The target was a DUF4258 domain-containing protein from Lentzea, possibly a single domain of it.

Target sequence: MDHLHRIEYRRRKPSGALDLELVEEVVDHGWYIRKGEEWRRHYTLECAHDFLSRTETKAGTFAVSVWRDGVRVCTVAMEWSPTKG

Starting nanobody, numbered sequentially along the chain: EVQLQESGGGLVQAGGSLRLSCAASGSIARYNYVGWYRQAPGKQREVVAVISRLGFPDYVDSVKGRFTISRDNAKNTVYLQMNSLKPEDTAVYYCNVRRIHDPDDEEWGKGTLVTVSS

Modelled complex:
């Protein structure tokens, strides 16, 4: 059964504030079925690395939240930097 | 499209080991998840192990500590080391690759039979 994931990317400013910078929607075709906290974190990181790379997002610290069918199921803090060629 | 071919299945006594290989016809580097699934007769196909592009493995509880998944993007190959095999591990094992942001970019292998005798 398909589920809609809304993934929100908040950049941490020097003040400590978290500003919503990017949003994507991803259809989940059952990968979240394990529902363990560790699996959710790893899924969130996979999404983030793909999306932040594809959007050519500048380096920074992000809080990345996954909302599944309107319910927030995971938030992960991460450091992002584009891969140098 | 990438084509997947499993090998390494066979008949083994309980407590034994097998190593499954899944050779891909092309690059698997783009897939967020590569993994192994299994289907026993009369049962639904179930996930056994997956490993992410970032290198994170995950296992169904019944195989934790016994099975190890690995991924070699340079050789376009996925492995499943199966130790301490039990009769309940008997199934056809399938290799799978998929992406998060393109769910139609998913491929399955043809399967390899693993039979564990008591």
């Amino acid at each position: 059964m398909d589920h809609l994931h809304r993934i929100e990317y908040r950049r941490r400013k020097p003040s400590g504030a978290l500003d919503l910078e990017l949003v994507e929607e991803v259809v989940d075709h059952g990968w979240y079925i394990r529902k363990g906290e560790e699996w959710r974190r790893h899924y969130t990181l996979e999404c983030a690395h793909d999306f932040l790379s594809r959007t050519e997002t500048k380096a920074g610290t992000f809080a990345v939240s996954v909302w599944r069918d309107g319910v927030r199921v995971c938030t992960v803090a991460m450091e992002w930097s584009p891969t140098k060629g | 499209e990438v084509q997947l071919q499993e090998s390494g299945g066979g008949l083994v006594q309980a407590g034994g080991s097998l190593r499954l290989s899944c050779a891909a016809s092309g690059s698997i580097a783009r897939y967020n998840y590569v993994g192994w699934y299994r289907q026993a007769p009369g049962k639904q196909r179930e996930v056994v192990a997956v490993i992410s592009r970032l290198g994170f493995p995950d296992y169904v509880d019944s195989v934790k500590g016994r099975f190890t998944i690995s991924r070699d993007n340079a050789k376009n190959t996925v492995y499943l080391q199966m130790n301490s095999l039990k009769p309940e591990d008997t199934a056809v094992y399938y290799c799978n690759v998929r992406r998060i942001h393109d769910p139609d970019d998913e491929e399955w292998g043809k399967g390899t039979l693993v039979t564990v005798s008591s």

Every structure and outcome here came from computational prediction, and none was measured in an experiment.

## Round 1: positions 53 and 101

The predicted effect of p.Arg53Gly+p.His101Tyr on the nanobody was strongly negative. In CDR2, Arg53 had formed a salt bridge with target Asp50 and a backbone hydrogen bond to target Glu46. In CDR3, His101 had hydrogen-bonded to target Glu24 and Asp50. The variant could not be placed reliably, leaving the cause unclear, and the starting design remained the parent sequence.

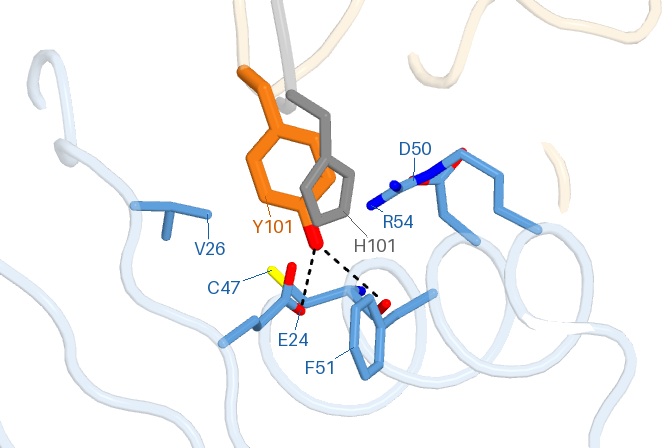
Close-up of p.His101Tyr near target Glu24, Cys47 and Asp50, with the old side chain gray, the new one orange and target residues blue. The close-ups each come from a single predicted structure, whose polar contacts are dashed; the discussion ignores those that don't recur across predictions.

## Round 2: positions 50 and 54

With p.Val50Gln+p.Leu54Ser, the modelled interaction got weaker. Both CDR2 replacements exchanged a hydrophobic side chain for a polar one. Val50 had rested against target Trp31 and Trp39, which Gln50 only grazed. Leu54 had covered target Leu45, Glu46 and His49, whereas Ser54 hardly reached Glu46. The lost packing probably outweighed the new contacts made by neighbouring binder residues.

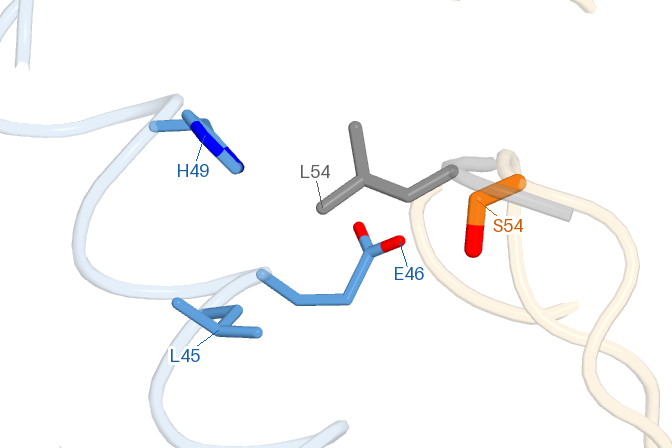
The p.Leu54Ser replacement beside target Leu45, Glu46 and His49.

## Round 3: positions 33 and 52

The pair p.Tyr33Phe+p.Ser52Pro was predicted to be damaging. In CDR1, the ring at position 33 moved from target Trp39 to Tyr43 and Glu46. In CDR2, Pro52 lay against target His42 and Glu46 but could not supply serine's hydrogen bond to Glu46. Proline also constrains the backbone, which might explain why binder Leu54 left target Leu45.

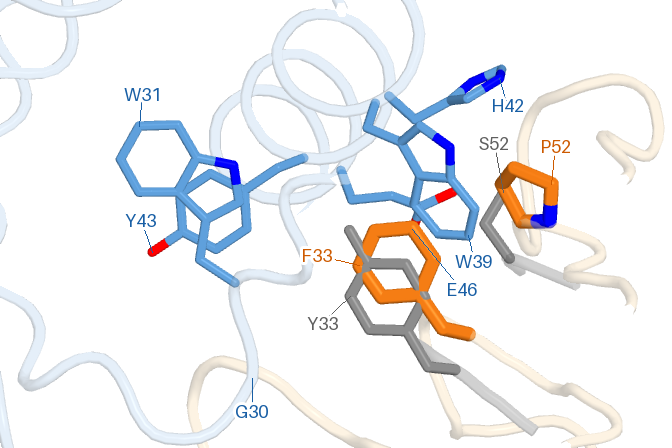
Both p.Tyr33Phe and p.Ser52Pro, with target Trp39, His42, Tyr43 and Glu46.

## Round 4: positions 33 and 101

By the model, p.Tyr33Leu+p.His101Tyr was less likely to bind. Leu33 touched target Trp31 in place of Trp39. Tyr101 kept the hydrogen bond to target Glu24, lost the one to Asp50, and gained another to the Cys47 backbone. Since this tyrosine remained well engaged, losing the aromatic ring at position 33 was a plausible, though unproven, cause.

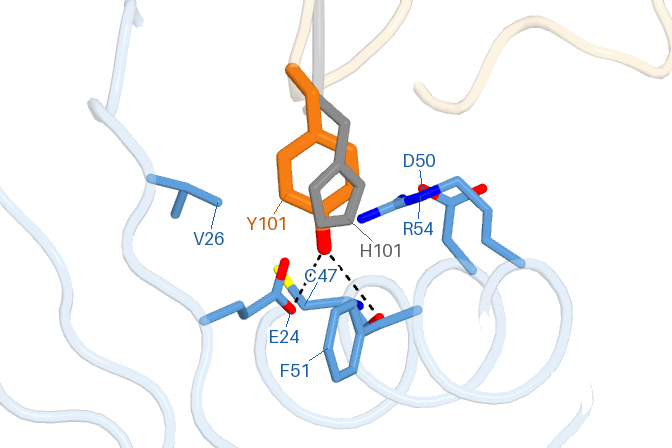
Position 101 with p.His101Tyr, among target Glu24, Val26, Cys47 and Asp50.

## Round 5: positions 52 and 56

The CDR2 replacements p.Ser52Leu+p.Phe56Tyr were expected to enhance affinity. Leu52 gave up serine's hydrogen bond to target Glu46 but spread across Trp39, His42 and Glu46. The ring at position 56 shifted from target His42 and Leu45 to Glu38, Trp39 and His42. Together they probably buried more of this helical face, where aromatic rings offer good surfaces for hydrophobic packing. This variant became the parent sequence.

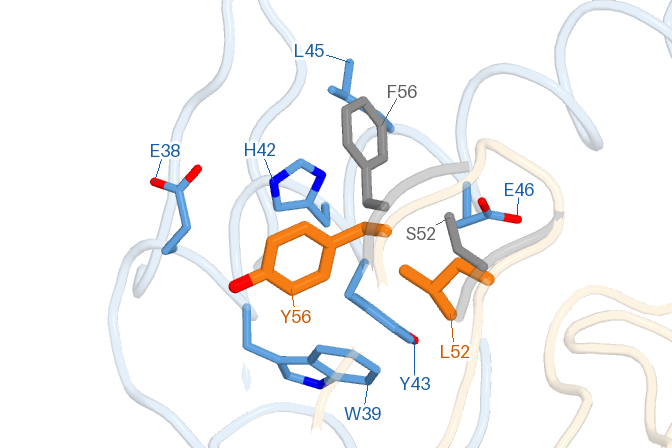
The p.Ser52Leu and p.Phe56Tyr replacements beside target Glu38, Trp39, His42 and Glu46.

## Round 6: positions 56 and 99

After p.Tyr56Phe+p.Arg99Ile, the design was far less likely to bind, by the model. Tyr56 had lain against target Glu38, Trp39 and His42, while Arg99 in CDR3 had no consistent partner. No dependable complex emerged to explain the loss. Phenylalanine had fitted at position 56 in the starting design, so the missing hydroxyl could not simply be blamed.

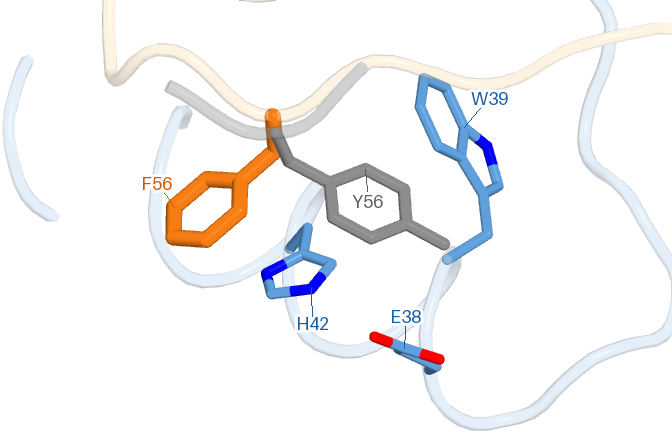
The p.Tyr56Phe replacement next to target Glu38, Trp39 and His42.

## Round 7: positions 53 and 59

For p.Arg53Gly+p.Tyr59Leu, both in CDR2, the predicted effect was positive. Gly53 kept the backbone hydrogen bond to target Glu46 and lost the salt bridge to Asp50, which binder Arg99 took over. Leu59 only brushed target Lys35, where Tyr59 had made a backbone hydrogen bond. Binder Leu52 also reached target Tyr43, although binder Asn32 lost its hydrogen bonds.

Glycine's flexibility may have let the loop settle, but neither replacement was tested alone. Its presence in round 1 as well showed how much context mattered. Both replacements entered the parent sequence.

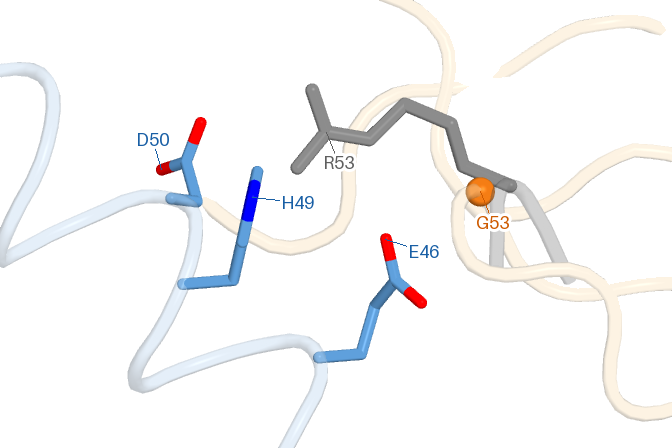
The p.Arg53Gly replacement near target Glu46, His49 and Asp50.

## Round 8: positions 53 and 54

The modelled interaction became much weaker with p.Gly53Gln+p.Leu54Asn. Gln53 lost the backbone hydrogen bond to target Glu46. Asn54 kept its own and added one to target His42, but gave up leucine's packing against Glu46 and His49. As in round 2, a polar residue at position 54 seemed a poor substitute for hydrophobic cover.

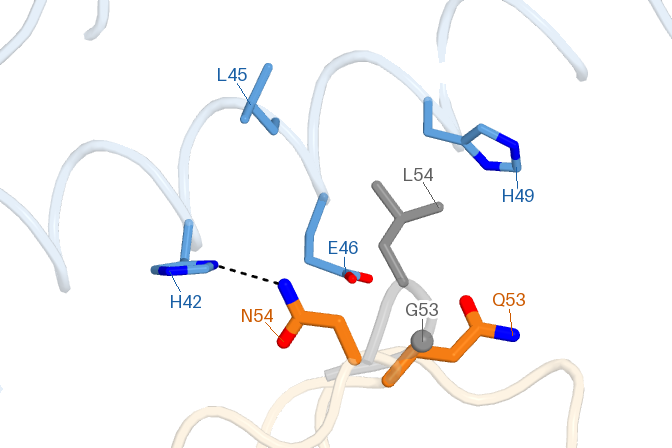
Both p.Gly53Gln and p.Leu54Asn, with target His42, Leu45, Glu46 and His49.

## Round 9: positions 53 and 56

Introducing p.Gly53Val+p.Tyr56Ile was expected to reduce affinity sharply, and the variant had no trustworthy placement. Valine's branched side chain may have restricted the backbone that bonded to target Glu46. Isoleucine also lacked the flat ring that had covered target Glu38, Trp39 and His42.

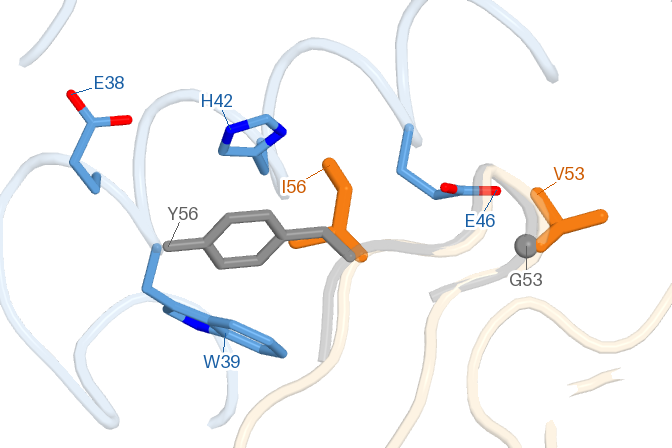
The p.Gly53Val and p.Tyr56Ile replacements, overlaid on the earlier design's pose beside target Glu38, Trp39, His42 and Glu46.

## Round 10: positions 52 and 98

The combination p.Leu52Ser+p.Arg98Lys was predicted to be highly damaging. Ser52 regained its hydrogen bond to target Glu46 but lost leucine's contacts with Trp39, His42 and Tyr43. Binder Tyr56 also came away from target Glu38 and Trp39. In CDR3, Lys98 still touched target Trp31 as arginine had, suggesting that position 52 accounted for most of the loss.

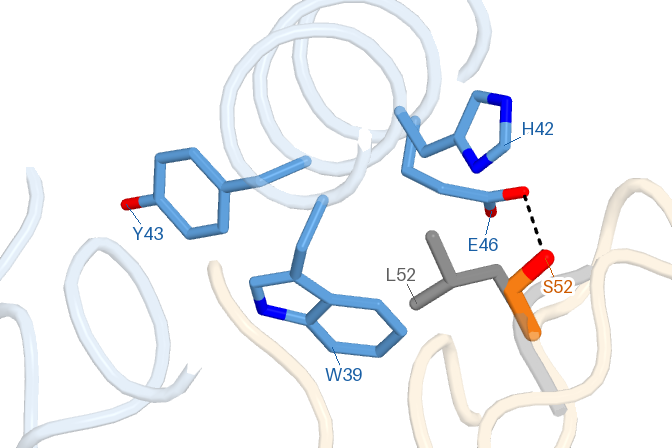
The p.Leu52Ser replacement among target Trp39, His42, Tyr43 and Glu46.

## Round 11: positions 56 and 101

A large negative effect was predicted for p.Tyr56Leu+p.His101Met. Leu56 retained only target His42 of tyrosine's partners. Met101 stayed against target Val26 and Cys47 but lacked histidine's hydrogen bonds to Glu24 and Asp50. Lost ring packing, lost polar contacts or both could have been responsible.

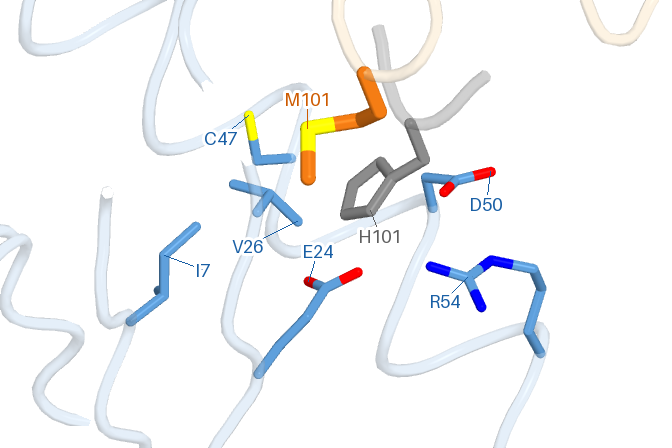
The p.His101Met replacement near target Glu24, Val26, Cys47 and Asp50.

## Round 12: positions 33 and 99

The pair p.Tyr33Phe+p.Arg99Tyr was predicted to be advantageous. Phe33 kept tyrosine's contacts with target Trp31, Trp39 and Tyr43. Arg99 had formed a salt bridge with target Asp50, but at the price of sitting near the positively charged target Arg54. Neutral Tyr99 hydrogen-bonded to both and packed against Asp50, plausibly relieving that repulsion.

Binder Val50 and framework residues Tyr37 and Val47 also closed onto target Trp31, while binder Ile100 left it. Both replacements were carried into the parent sequence.

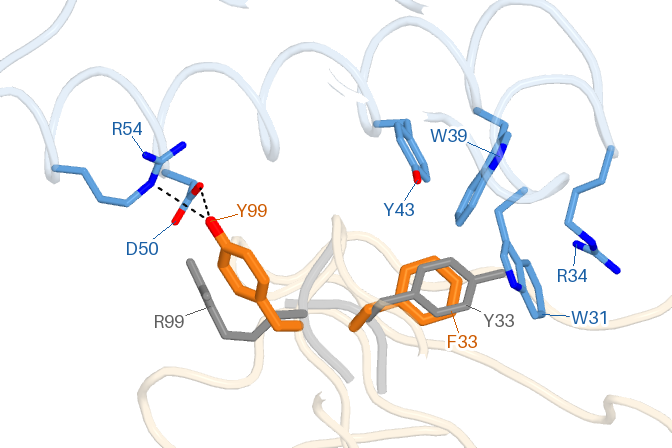
Both p.Tyr33Phe and p.Arg99Tyr, with target Trp31, Trp39, Tyr43, Asp50 and Arg54.

## Round 13: positions 52 and 53

By the model, p.Leu52Ile+p.Gly53Ile was much less likely to bind. Leu52 had fitted against target Trp39, His42 and Glu46, with the Gly53 backbone bonded to Glu46. Adjacent residues branching close to the backbone may have distorted CDR2, but there was no reliable complex in which to check this.

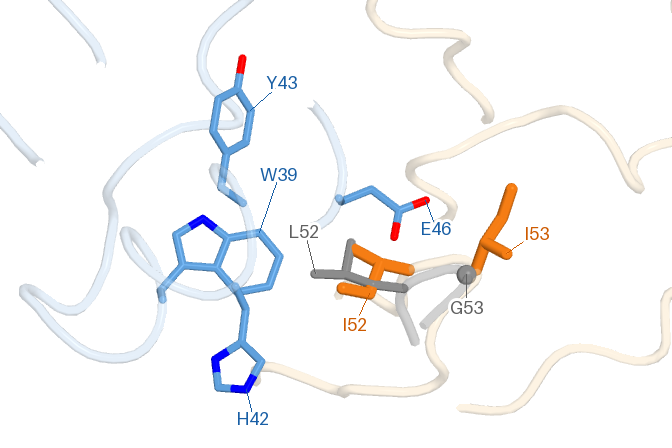
The p.Leu52Ile and p.Gly53Ile replacements beside target Trp39, His42, Tyr43 and Glu46.

## Round 14: positions 59 and 98

With p.Leu59Val+p.Arg98Lys, predicted affinity was essentially unchanged. Position 59 hydrogen-bonded to target Lys35 through its backbone, which valine could do as well as leucine. Arg98 had only skimmed target Trp31, so little was lost when Lys98 made no lasting contact. The parent sequence was retained.

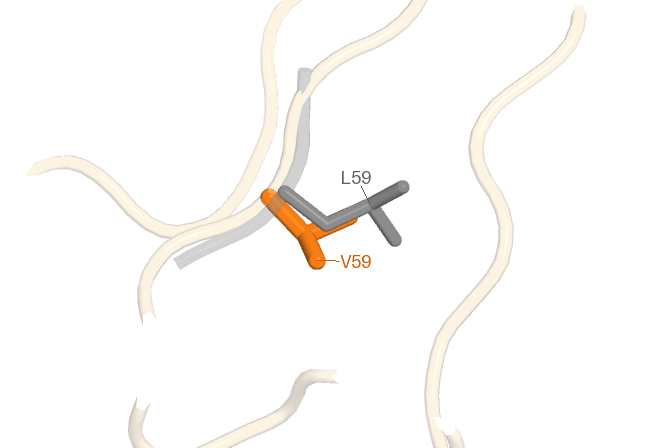
The p.Leu59Val replacement, with no target residue close enough to be drawn.

## Round 15: positions 50 and 53

The replacements p.Val50Phe+p.Gly53His weakened the modelled interaction. His53 preserved the backbone hydrogen bond to target Glu46. Phe50 touched target Trp31 but no longer Trp39, and binder Tyr37 and Val47 lost Trp31. The larger ring may have crowded a space that suited valine.

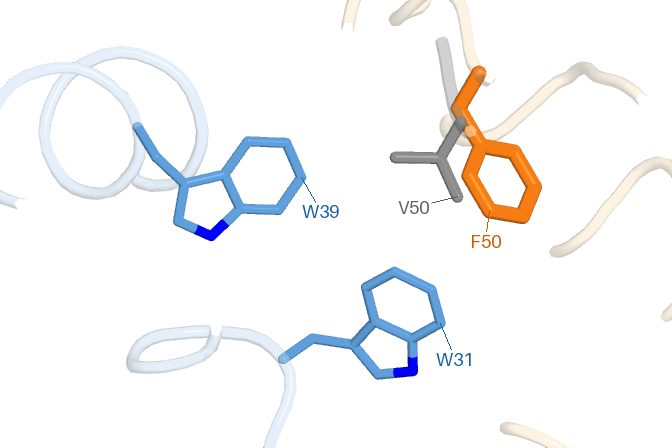
The p.Val50Phe replacement beside target Trp31 and Trp39.

## Round 16: positions 100 and 101

In CDR3, p.Ile100Met+p.His101Trp was expected to reduce affinity greatly. Met100 kept target Tyr43, Glu46 and Cys47 as partners, and Trp101 kept Val26 and Cys47, so the direct contacts did not explain the drop. Elsewhere, binder Pro103 left target His29 and binder Tyr37 left target Trp31, hinting at a shifted fit.

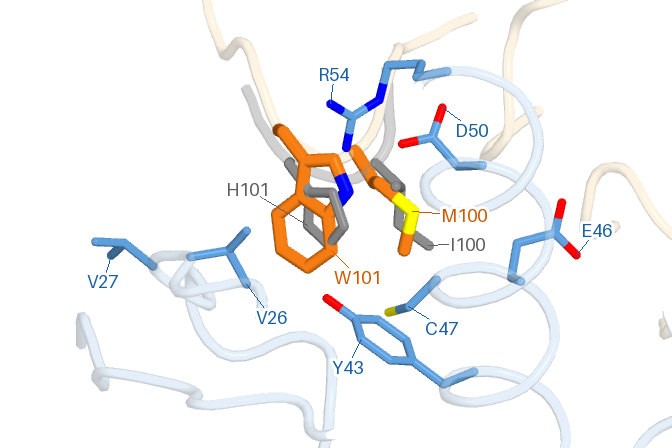
Both p.Ile100Met and p.His101Trp, with target Val26, Tyr43, Glu46 and Cys47.

## Round 17: positions 33 and 53

For p.Phe33Val+p.Gly53His, the predicted effect was severely negative. Val33 reached only target Trp31, losing Trp39 and Tyr43, while His53 again held its backbone bond to target Glu46. Binder Tyr37 and Val47 also lost target Trp31. As in round 4, an aliphatic side chain seemed unable to span this aromatic cluster.

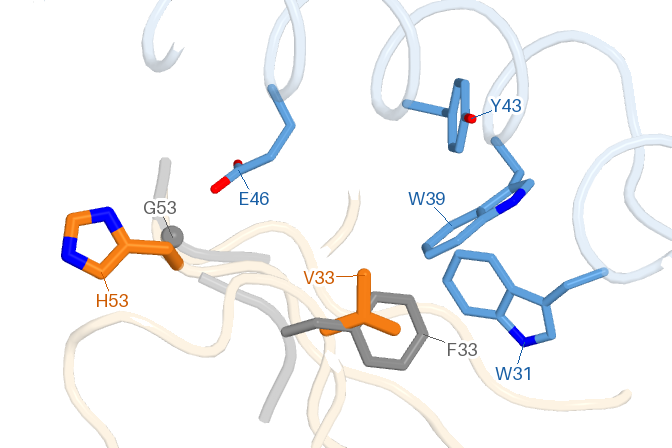
The p.Phe33Val and p.Gly53His replacements near target Trp31, Trp39, Tyr43 and Glu46.

## Round 18: positions 54 and 56

The pair p.Leu54Pro+p.Tyr56Leu was predicted to be very damaging, and the model found no convincing placement. Proline lacks the backbone NH that probably let Leu54 bond to target Glu46. Leu56 meanwhile removed the ring that had lain against target Trp39 and His42.

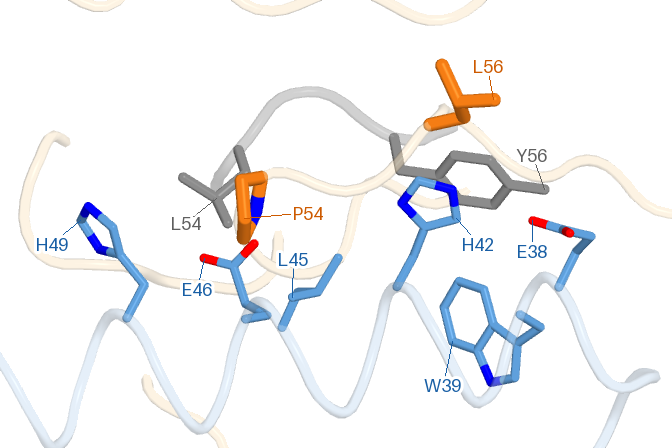
The p.Leu54Pro and p.Tyr56Leu replacements, overlaid on the earlier design's pose beside target Trp39, His42, Leu45, Glu46 and His49.

## The final design

The best design came from round 12 and carried p.Tyr33Phe+p.Ser52Leu+p.Arg53Gly+p.Phe56Tyr+p.Tyr59Leu+p.Arg99Tyr. By the model, it was far more likely to bind than the starting nanobody, and its interface was predicted with confidence.

Final sequence: EVQLQESGGGLVQAGGSLRLSCAASGSIARYNFVGWYRQAPGKQREVVAVILGLGYPDLVDSVKGRFTISRDNAKNTVYLQMNSLKPEDTAVYYCNVRYIHDPDDEEWGKGTLVTVSS

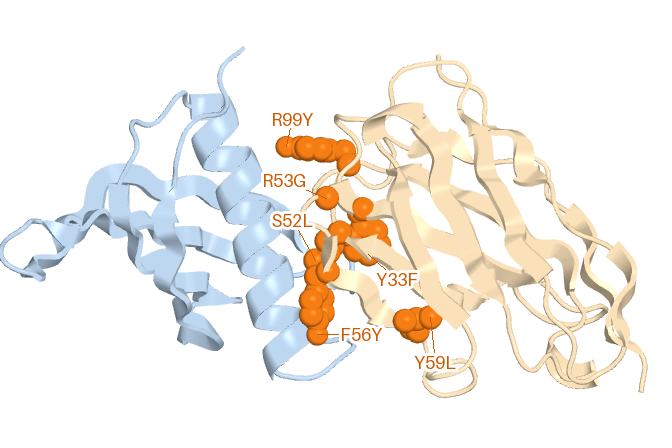
The whole final complex, with the target pale blue, the binder pale orange and side chains that differ from the start as orange spheres.

## What the target wanted

The predictions favored hydrophobic cover over target Trp31, Trp39, His42 and Tyr43. The binder supplied this with aromatic rings at positions 33 and 56, a compact valine at 50 and leucine at 52, supported by framework Tyr37 and Val47. Binder Leu54 and Ile100 extended the packing along target Leu45 to His49, and binder His101 met target Val26 and Cys47.

The favored polar contacts were backbone hydrogen bonds from binder Gly53 and Leu54 to target Glu46, and a neutral tyrosine at 99 bridging target Asp50 and Arg54. Binder Asp58 formed salt bridges with target Arg34 and Lys35 but was never varied. Positions 59 and 98 accepted conservative changes.

The changes to avoid were aliphatic residues at 33 or 56, polar or bulky ones at 50, serine at 52, polar ones at 54, proline at 52 or 54, restoring a side chain at 53, and larger residues at 101. Because every round paired two replacements, each of these preferences remained an inference.